Target, the DabB protein from Mongoliitalea: MSSRRNFIRNVALGSTLVAMPHVTFAGRSEQPMIHQVFFWLNQEVDVQEFIQEAQILSRIDTVKRFYIGTPAATVERDVIDSSYSIACTFFFDSVADEQKYQVDPQHLAFIERNSNKWSKVVVYDFTI

Starting minibinder, 72 residues: QPRIYFVEIEGADDEEEVARRAVRAARRQRAAEGDDDPDAVVIVEVTVPGRPPFYVSPVSPNSDRPRPLQPI

The predicted pose of the binder on its target:
Amino acid sequence: MSSRRNFIRNVALGSTLVAMPHVTFAGRSEQPMIHQVFFWLNQEVDVQEFIQEAQILSRIDTVKRFYIGTPAATVERDVIDSSYSIACTFFFDSVADEQKYQVDPQHLAFIERNSNKWSKVVVYDFTI
Amino acid sequence: QPRIYFVEIEGADDEEEVARRAVRAARRQRAAEGDDDPDAVVIVEVTVPGRPPFYVSPVSPNSDRPRPLQPI
């Protein structure tokens, strides 16, 4: 019979424990990156309300730039995939910063509140 | 403001059962804190030793039924 143990730790809402000064000393190079997320929203979802809700993501500390929009009305070409509802683009200074974003309470809460609003998500992460 | 509960579960092989136990533990902790807010955003980071953590929430703040949170 297996033994079960539960460990519970709480992190207060919105709290950052003591943030150490973030200073890069050793001349380390970390490649900046782009995190792109494409959402296919369910038909009943109001797109502008979704965009407004997503603005909270831009306030997460590691997000250096944030762009969100809908398919642009460019001239049709076979290479264009305009089937998505929302495109969201994030600039991070590093992969490590993207990982901090992934586990940030506001990002997780955004998913918790909104994941029932989309049927598909595609993510592209690339270095620049 | 969302709250993240960190729960470690040992000895369970079934991911659904692990997630259910983790959500139950978080609900019990919320109750011990006197927090029964029906509008709370509850997030649980679940760790099974030897595996990467994953994230779930209850289907409602006071439920034991888990719903996984897909990273995006």

The site includes a target strand around Phe7 to Val11, a helical stretch from Tyr101 to Glu112, and a patch formed by Phe39, Ile111, Trp118 and Val121. All structures and effects here come from computer prediction, not measurement. Mutations are always in the binder, and the residues they contact are the target's.

## Variant 1

Problem: Glu8 pairs backbones with target Phe7 and rests against it, while Glu33 hydrogen-bonds to Asn10. Is E8D/E33N worth synthesizing for tighter binding?

Solution: Probably not; predicted binding looks unchanged. Both shorter residues lose their contacts, which suggests these contribute little.

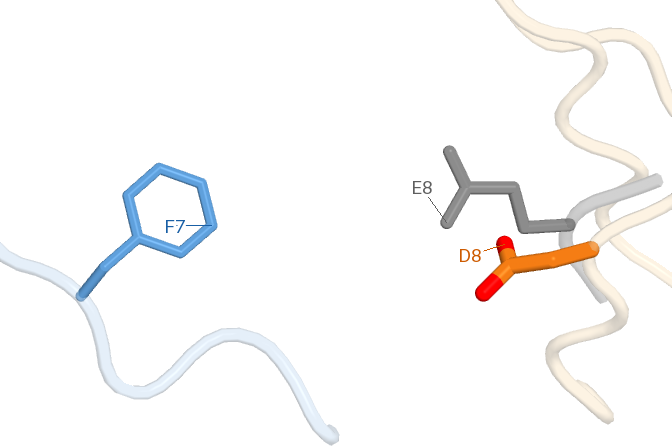
E8D beside target Phe7, with the old side chain gray, the new one orange and the target blue. Dashes in these pictures mark polar contacts in a single prediction; the text goes by what most predictions agree on, which may be fewer bonds.

## Variant 2

Problem: Glu17 has no steady contact, and loop residue Leu69 lies against target Ile111 and Glu112. Would E17D/L69K lose grip?

Solution: Yes, its predicted grip loosens greatly. The binder can no longer be placed reliably. A charge beside hydrophobic Ile111 may be responsible, though E17D cannot be excluded.

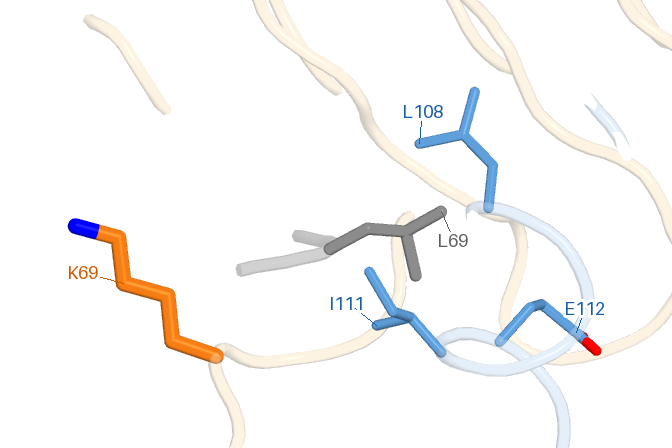
L69K overlaid on the earlier pose, near target Leu108, Ile111 and Glu112.

## Variant 3

Problem: Loop residue Pro71 only grazes target Gln102 and Ile111. Does P71L damage binding?

Solution: It doesn't; predicted binding improves, making this the best design so far. Leu71 settles against Gln102, probably because its longer side chain reaches further, while binder Pro2 leaves target Gln106.

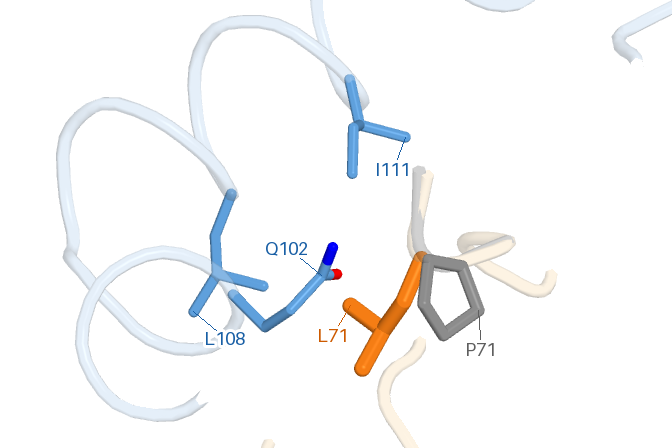
P71L near target Gln102, Leu108 and Ile111, with the old binder overlaid on the new pose.

## Variant 4

Problem: Neither Glu8 in the first strand nor Glu10 in the following loop now holds a contact. Would I regret ordering E8T/E10D?

Solution: Not really; computed binding is about the same. The binder shifts and its Gln29 leaves target Ile8, but neither new residue engages.

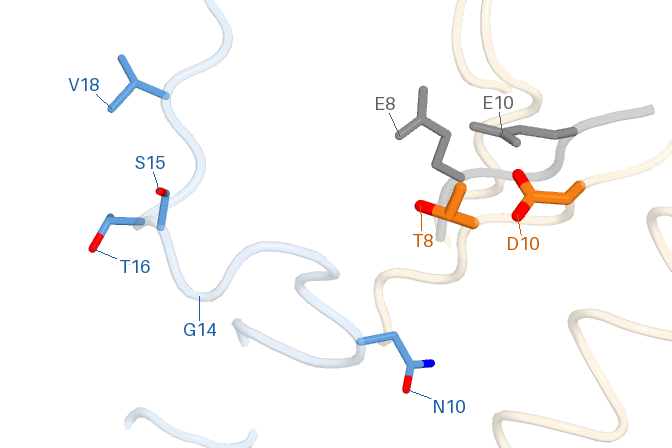
E8T/E10D with target Asn10, Gly14, Ser15, Thr16 and Val18.

## Variant 5

Problem: Glu10 has no stable partner, and Leu71 rests on target Gln102. Is E10I/L71H predicted to strengthen or weaken binding?

Solution: It is predicted to weaken it sharply. Ile10 only brushes Ala12, and His71 scarcely reaches Gln102. The shifted binder gains contacts with target Gln106 and Trp118, but its Ile72 loses a backbone hydrogen bond to target His107. Lost leucine packing is a plausible cause, though it is not isolated.

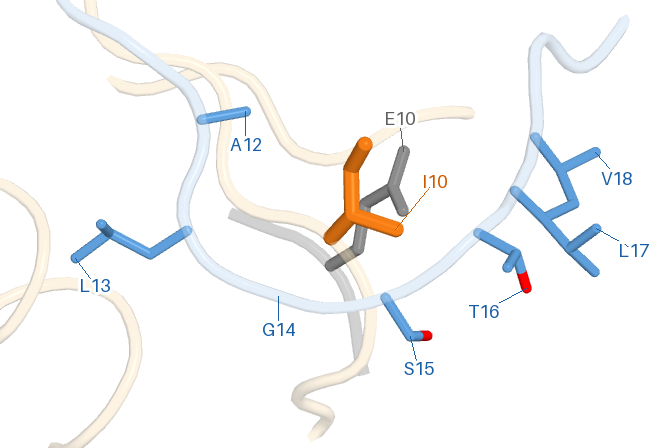
E10I beside the target stretch from Ala12 to Val18.

## Variant 6

Problem: Pro2 sits against target Pro105 and Ala109, while Pro68 in the fourth strand has no lasting contact. How is binding affected by P2I/P68I?

Solution: Positively, in the prediction, and both mutations join P71L in the best design so far. Ile2 keeps those contacts, adds Ser3 and Gln106, and pairs backbones with target Arg4, as does binder Ile4. Isoleucine offers the backbone NH that proline lacks, which may favor strand pairing, though either mutation could contribute.

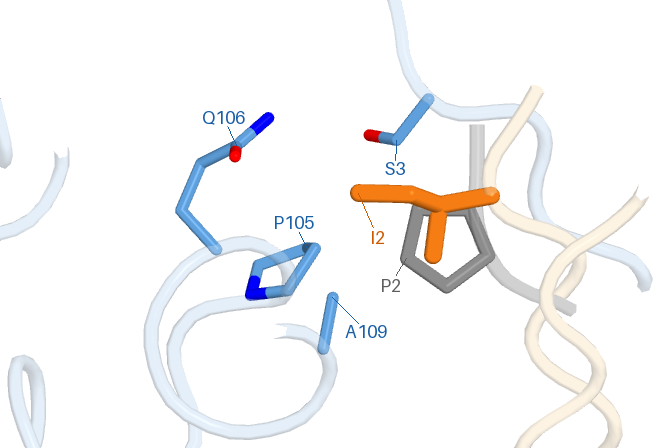
P2I with target Ser3, Pro105, Gln106 and Ala109.

## Variant 7

Problem: Arg3 lies against the like-charged target Arg4, and Gln70 skims Ile111. Is R3K/Q70E worth making for tighter binding?

Solution: Probably not; expected binding stays level. Lys3 grazes Val11, and Glu70 still skims Ile111. The binder's first strand trades backbone bonds with target Arg4 for bonds with Arg9 and Val11, apparently an even exchange.

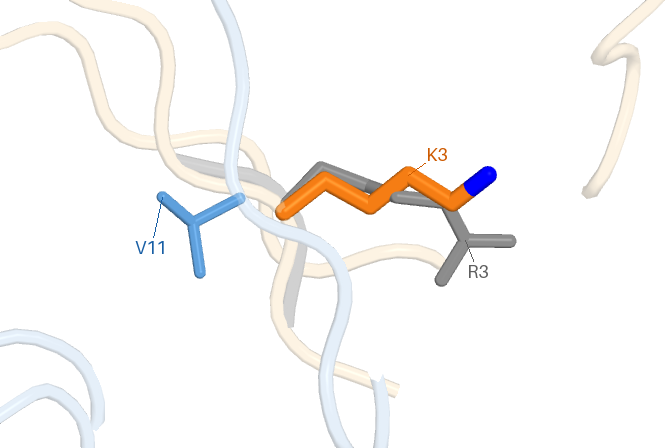
R3K near target Val11, with the old binder overlaid on the new pose.

## Variant 8

Problem: Gln29, in the binder's helix, currently has no steady contact. Would Q29E lose grip?

Solution: No, its modelled grip stays about the same. Glu29 leans on target Ile8, whose nonpolar side chain offers the new charge no partner.

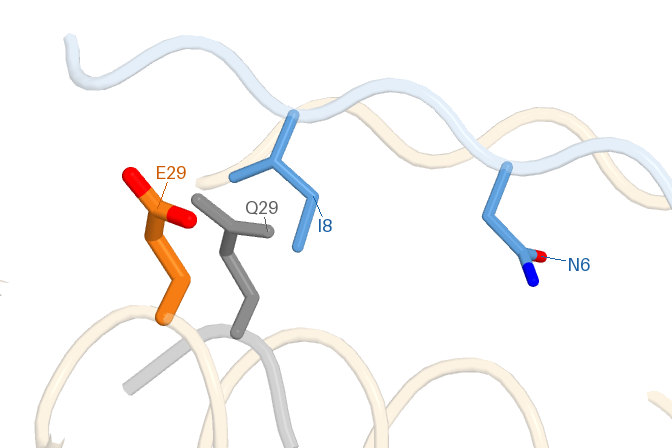
Q29E beside target Asn6 and Ile8.

## Variant 9

Problem: Val56, in the third strand, does not engage the target. Does V56A damage binding?

Solution: It doesn't; predicted binding is stable. Ala56 is equally uninvolved, although the pose shifts and binder Ile2 leaves target Ser3 and Arg4.

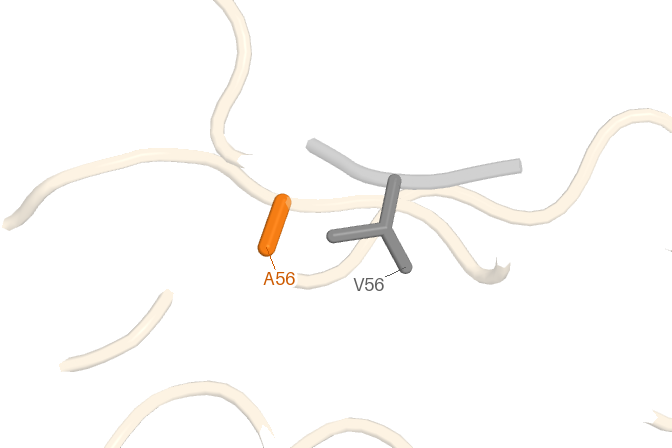
V56A, with no target residue near enough to draw.

## Variant 10

Problem: Phe6 rests on target Phe7, and Gln70 brushes Ile111. Would I regret ordering F6Y/Q70K?

Solution: Not really; predicted binding is essentially unchanged. Tyr6 pairs backbones with Ile8 and lies against Arg9, while Lys70 only brushes Ile111. Position 70 seems peripheral enough to accept either charge.

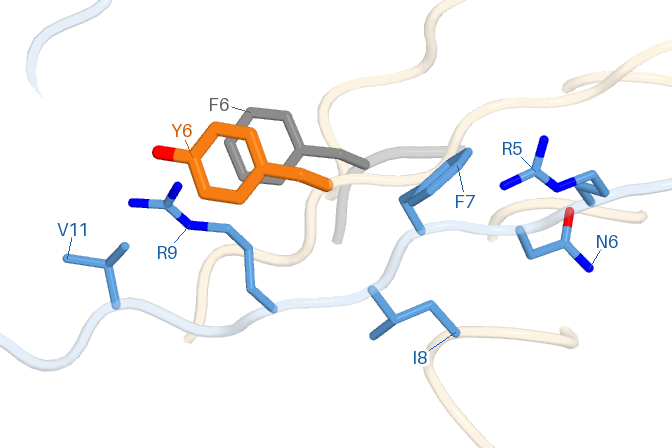
F6Y with target Arg5 to Arg9 and Val11.

## Variant 11

Problem: Ile4 pairs backbones with target Arg4 and Asn6 and touches Arg5 and Pro105, while Tyr55 covers Val103 and Leu108. Is I4K/Y55R predicted to strengthen or weaken binding?

Solution: It is predicted to weaken it greatly. In a shifted pose, Lys4 makes only glancing contacts, and Arg55 keeps Leu108 but loses Val103. This nonpolar surface probably suits charges poorly, though the two effects cannot be separated.

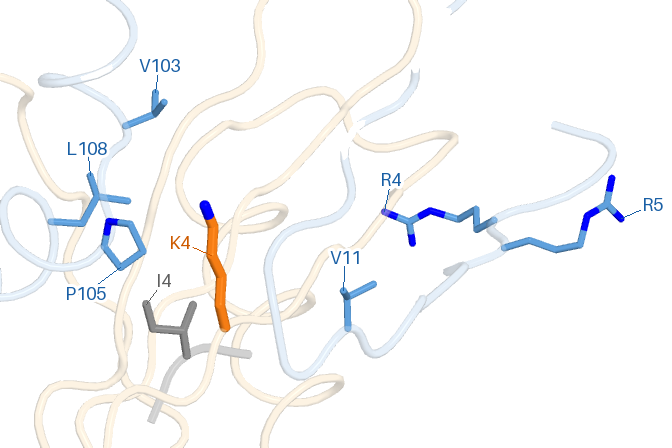
I4K with target Arg4, Arg5, Val11, Val103, Pro105 and Leu108.

## Variant 12

Problem: Ser57, in the third strand, just reaches target Glu112. How is binding affected by S57V?

Solution: Hardly at all, by prediction. Val57 presses against Glu112, but the binder shifts and its Ile2 leaves target Ser3 and Arg4. Added nonpolar bulk may gain little beside a charged side chain.

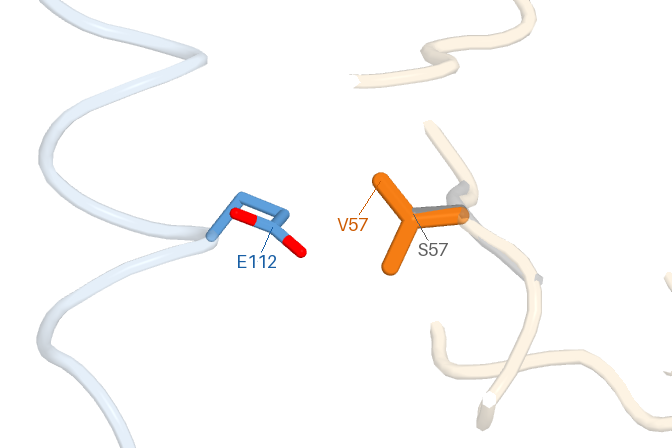
S57V beside target Glu112, with the old binder overlaid on the new pose.

## Variant 13

Problem: Arg67 forms a salt bridge with target Glu112 and hydrogen-bonds to its backbone, while Leu69 touches Ile111 and Glu112. Is R67Q/L69F worth synthesizing for tighter binding?

Solution: No, it is expected to bind far worse. Gln67 merely grazes Ser115, while Phe69 keeps leucine's contacts and adds Leu108. Losing the salt bridge is a likely cause, but the bulkier ring could also contribute.

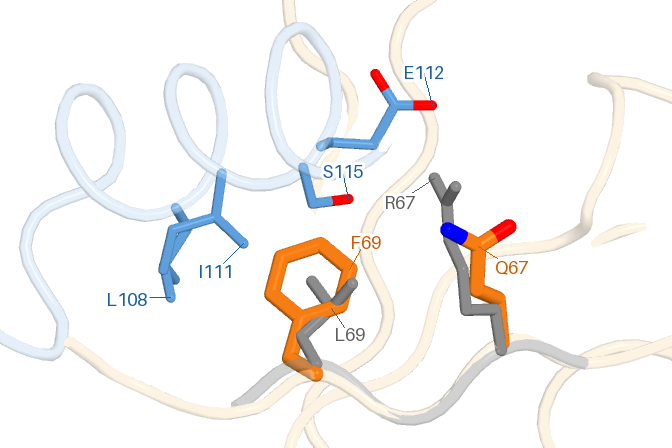
R67Q/L69F near target Leu108, Ile111, Glu112 and Ser115, with the old binder overlaid on the new pose.

## Variant 14

Problem: Val41, in the second strand, nestles against target Ala109 and Glu112, and Pro58 skims Glu112. Would V41Q/P58N lose grip?

Solution: Yes, its predicted grip loosens. Gln41 hydrogen-bonds to Glu112 and Arg113, and Asn58 has no steady contact. The new polar bonds may not repay the lost packing at Ala109, though removing the proline could matter too.

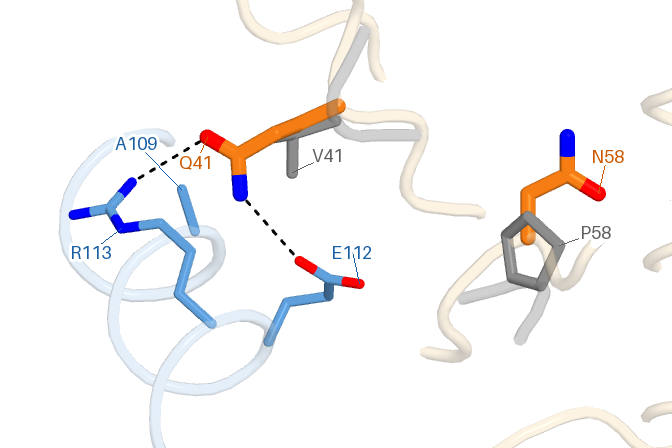
V41Q/P58N with target Ala109, Glu112 and Arg113.

## Variant 15

Problem: Arg67 holds target Glu112 by charge and a hydrogen bond, and Leu69 lies against Ile111 and Glu112. Does R67K/L69N damage binding?

Solution: It does; predicted binding suffers. In a shifted pose, Lys67 preserves both links to Glu112, while Asn69 touches only Ile111. This points tentatively to the loss of leucine's hydrophobic surface.

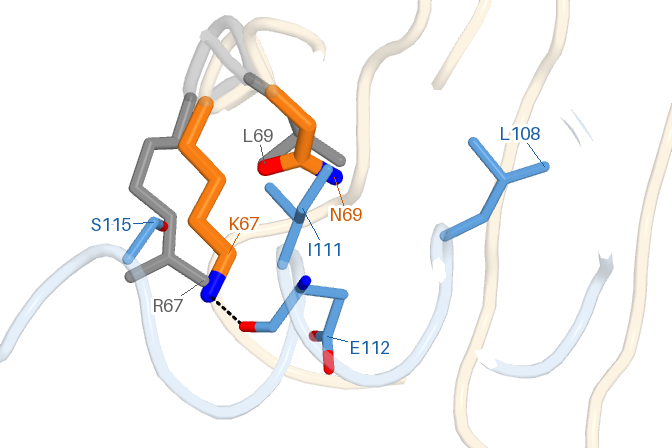
R67K/L69N with target Leu108, Ile111, Glu112 and Ser115.

## Variant 16

Problem: Ser57 lightly touches target Glu112, the salt-bridge partner of binder Arg67. Would I regret ordering S57A/R67K?

Solution: No, predicted binding improves, and both mutations enter the best design so far. Ala57 still only grazes Glu112, while Lys67 keeps both polar links and also lies against it. That closer fit may help, though neither mutation is tested alone. The binder's first strand shifts to pair with target Arg9 and Val11, but it does so in variants 7 and 15 without an overall gain.

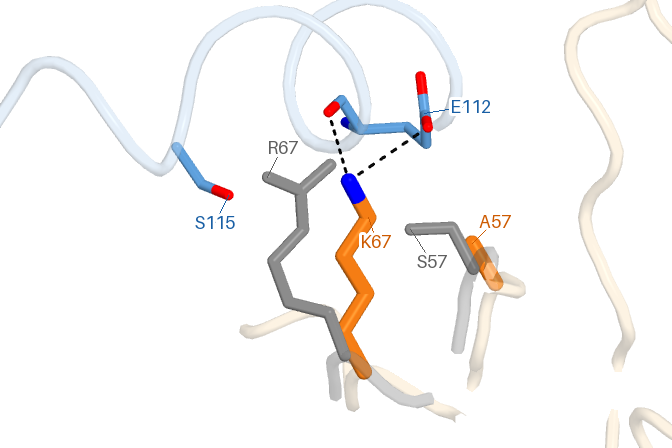
S57A/R67K beside target Glu112 and Ser115.

## Variant 17

Problem: Val18 in the helix and Val56 in the third strand both lack steady target contacts. Is V18A/V56A predicted to strengthen or weaken binding?

Solution: Neither; predicted binding stays about the same, so the mutations are not kept. Neither alanine engages the target, which probably explains the tolerance.

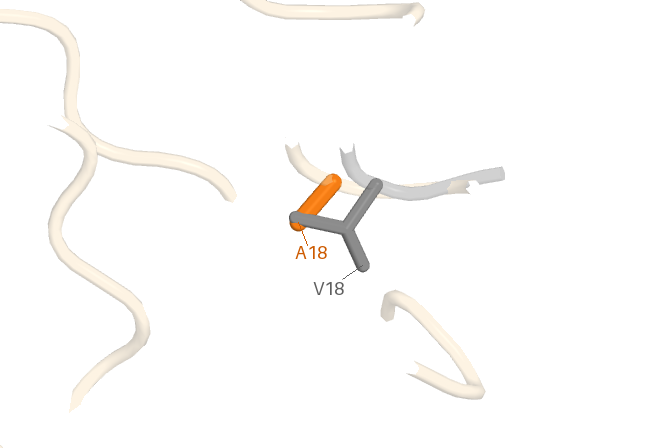
V18A, with no target residue near enough to draw.

## What the target wants

The best design overall carries P2I/S57A/R67K/P68I/P71L and is predicted to bind far better than the start, with a confidently modelled interface: QIRIYFVEIEGADDEEEVARRAVRAARRQRAAEGDDDPDAVVIVEVTVPGRPPFYVAPVSPNSDRPKILQLI

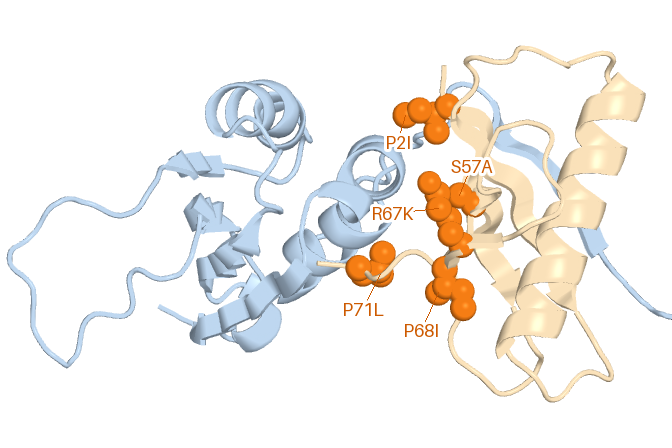
The whole final complex, with the target pale blue, the binder pale orange and the mutated side chains as orange spheres.

The predictions favor a largely nonpolar face against the target's helical stretch. Binder Ile2 and Ile4 cover target Pro105, binder Val41 and Ile43 meet Ala109, and binder Tyr55 spans Val103 and Leu108. In the binder's tail, Leu69 rests on Ile111, Leu71 reaches Gln102, and the never-mutated Ile72 sits in the patch around Phe39 and Trp118.

They also favor a positive side chain at binder position 67, facing target Glu112. The binder's first strand pairs with the target backbone in more than one register and tolerates the substitutions tried at positions 3, 6 and 8. Although the evidence comes from paired mutations, the predictions argue against positive charges at binder positions 4 and 55, glutamine at 41 or 67, histidine at 71, and replacing Leu69.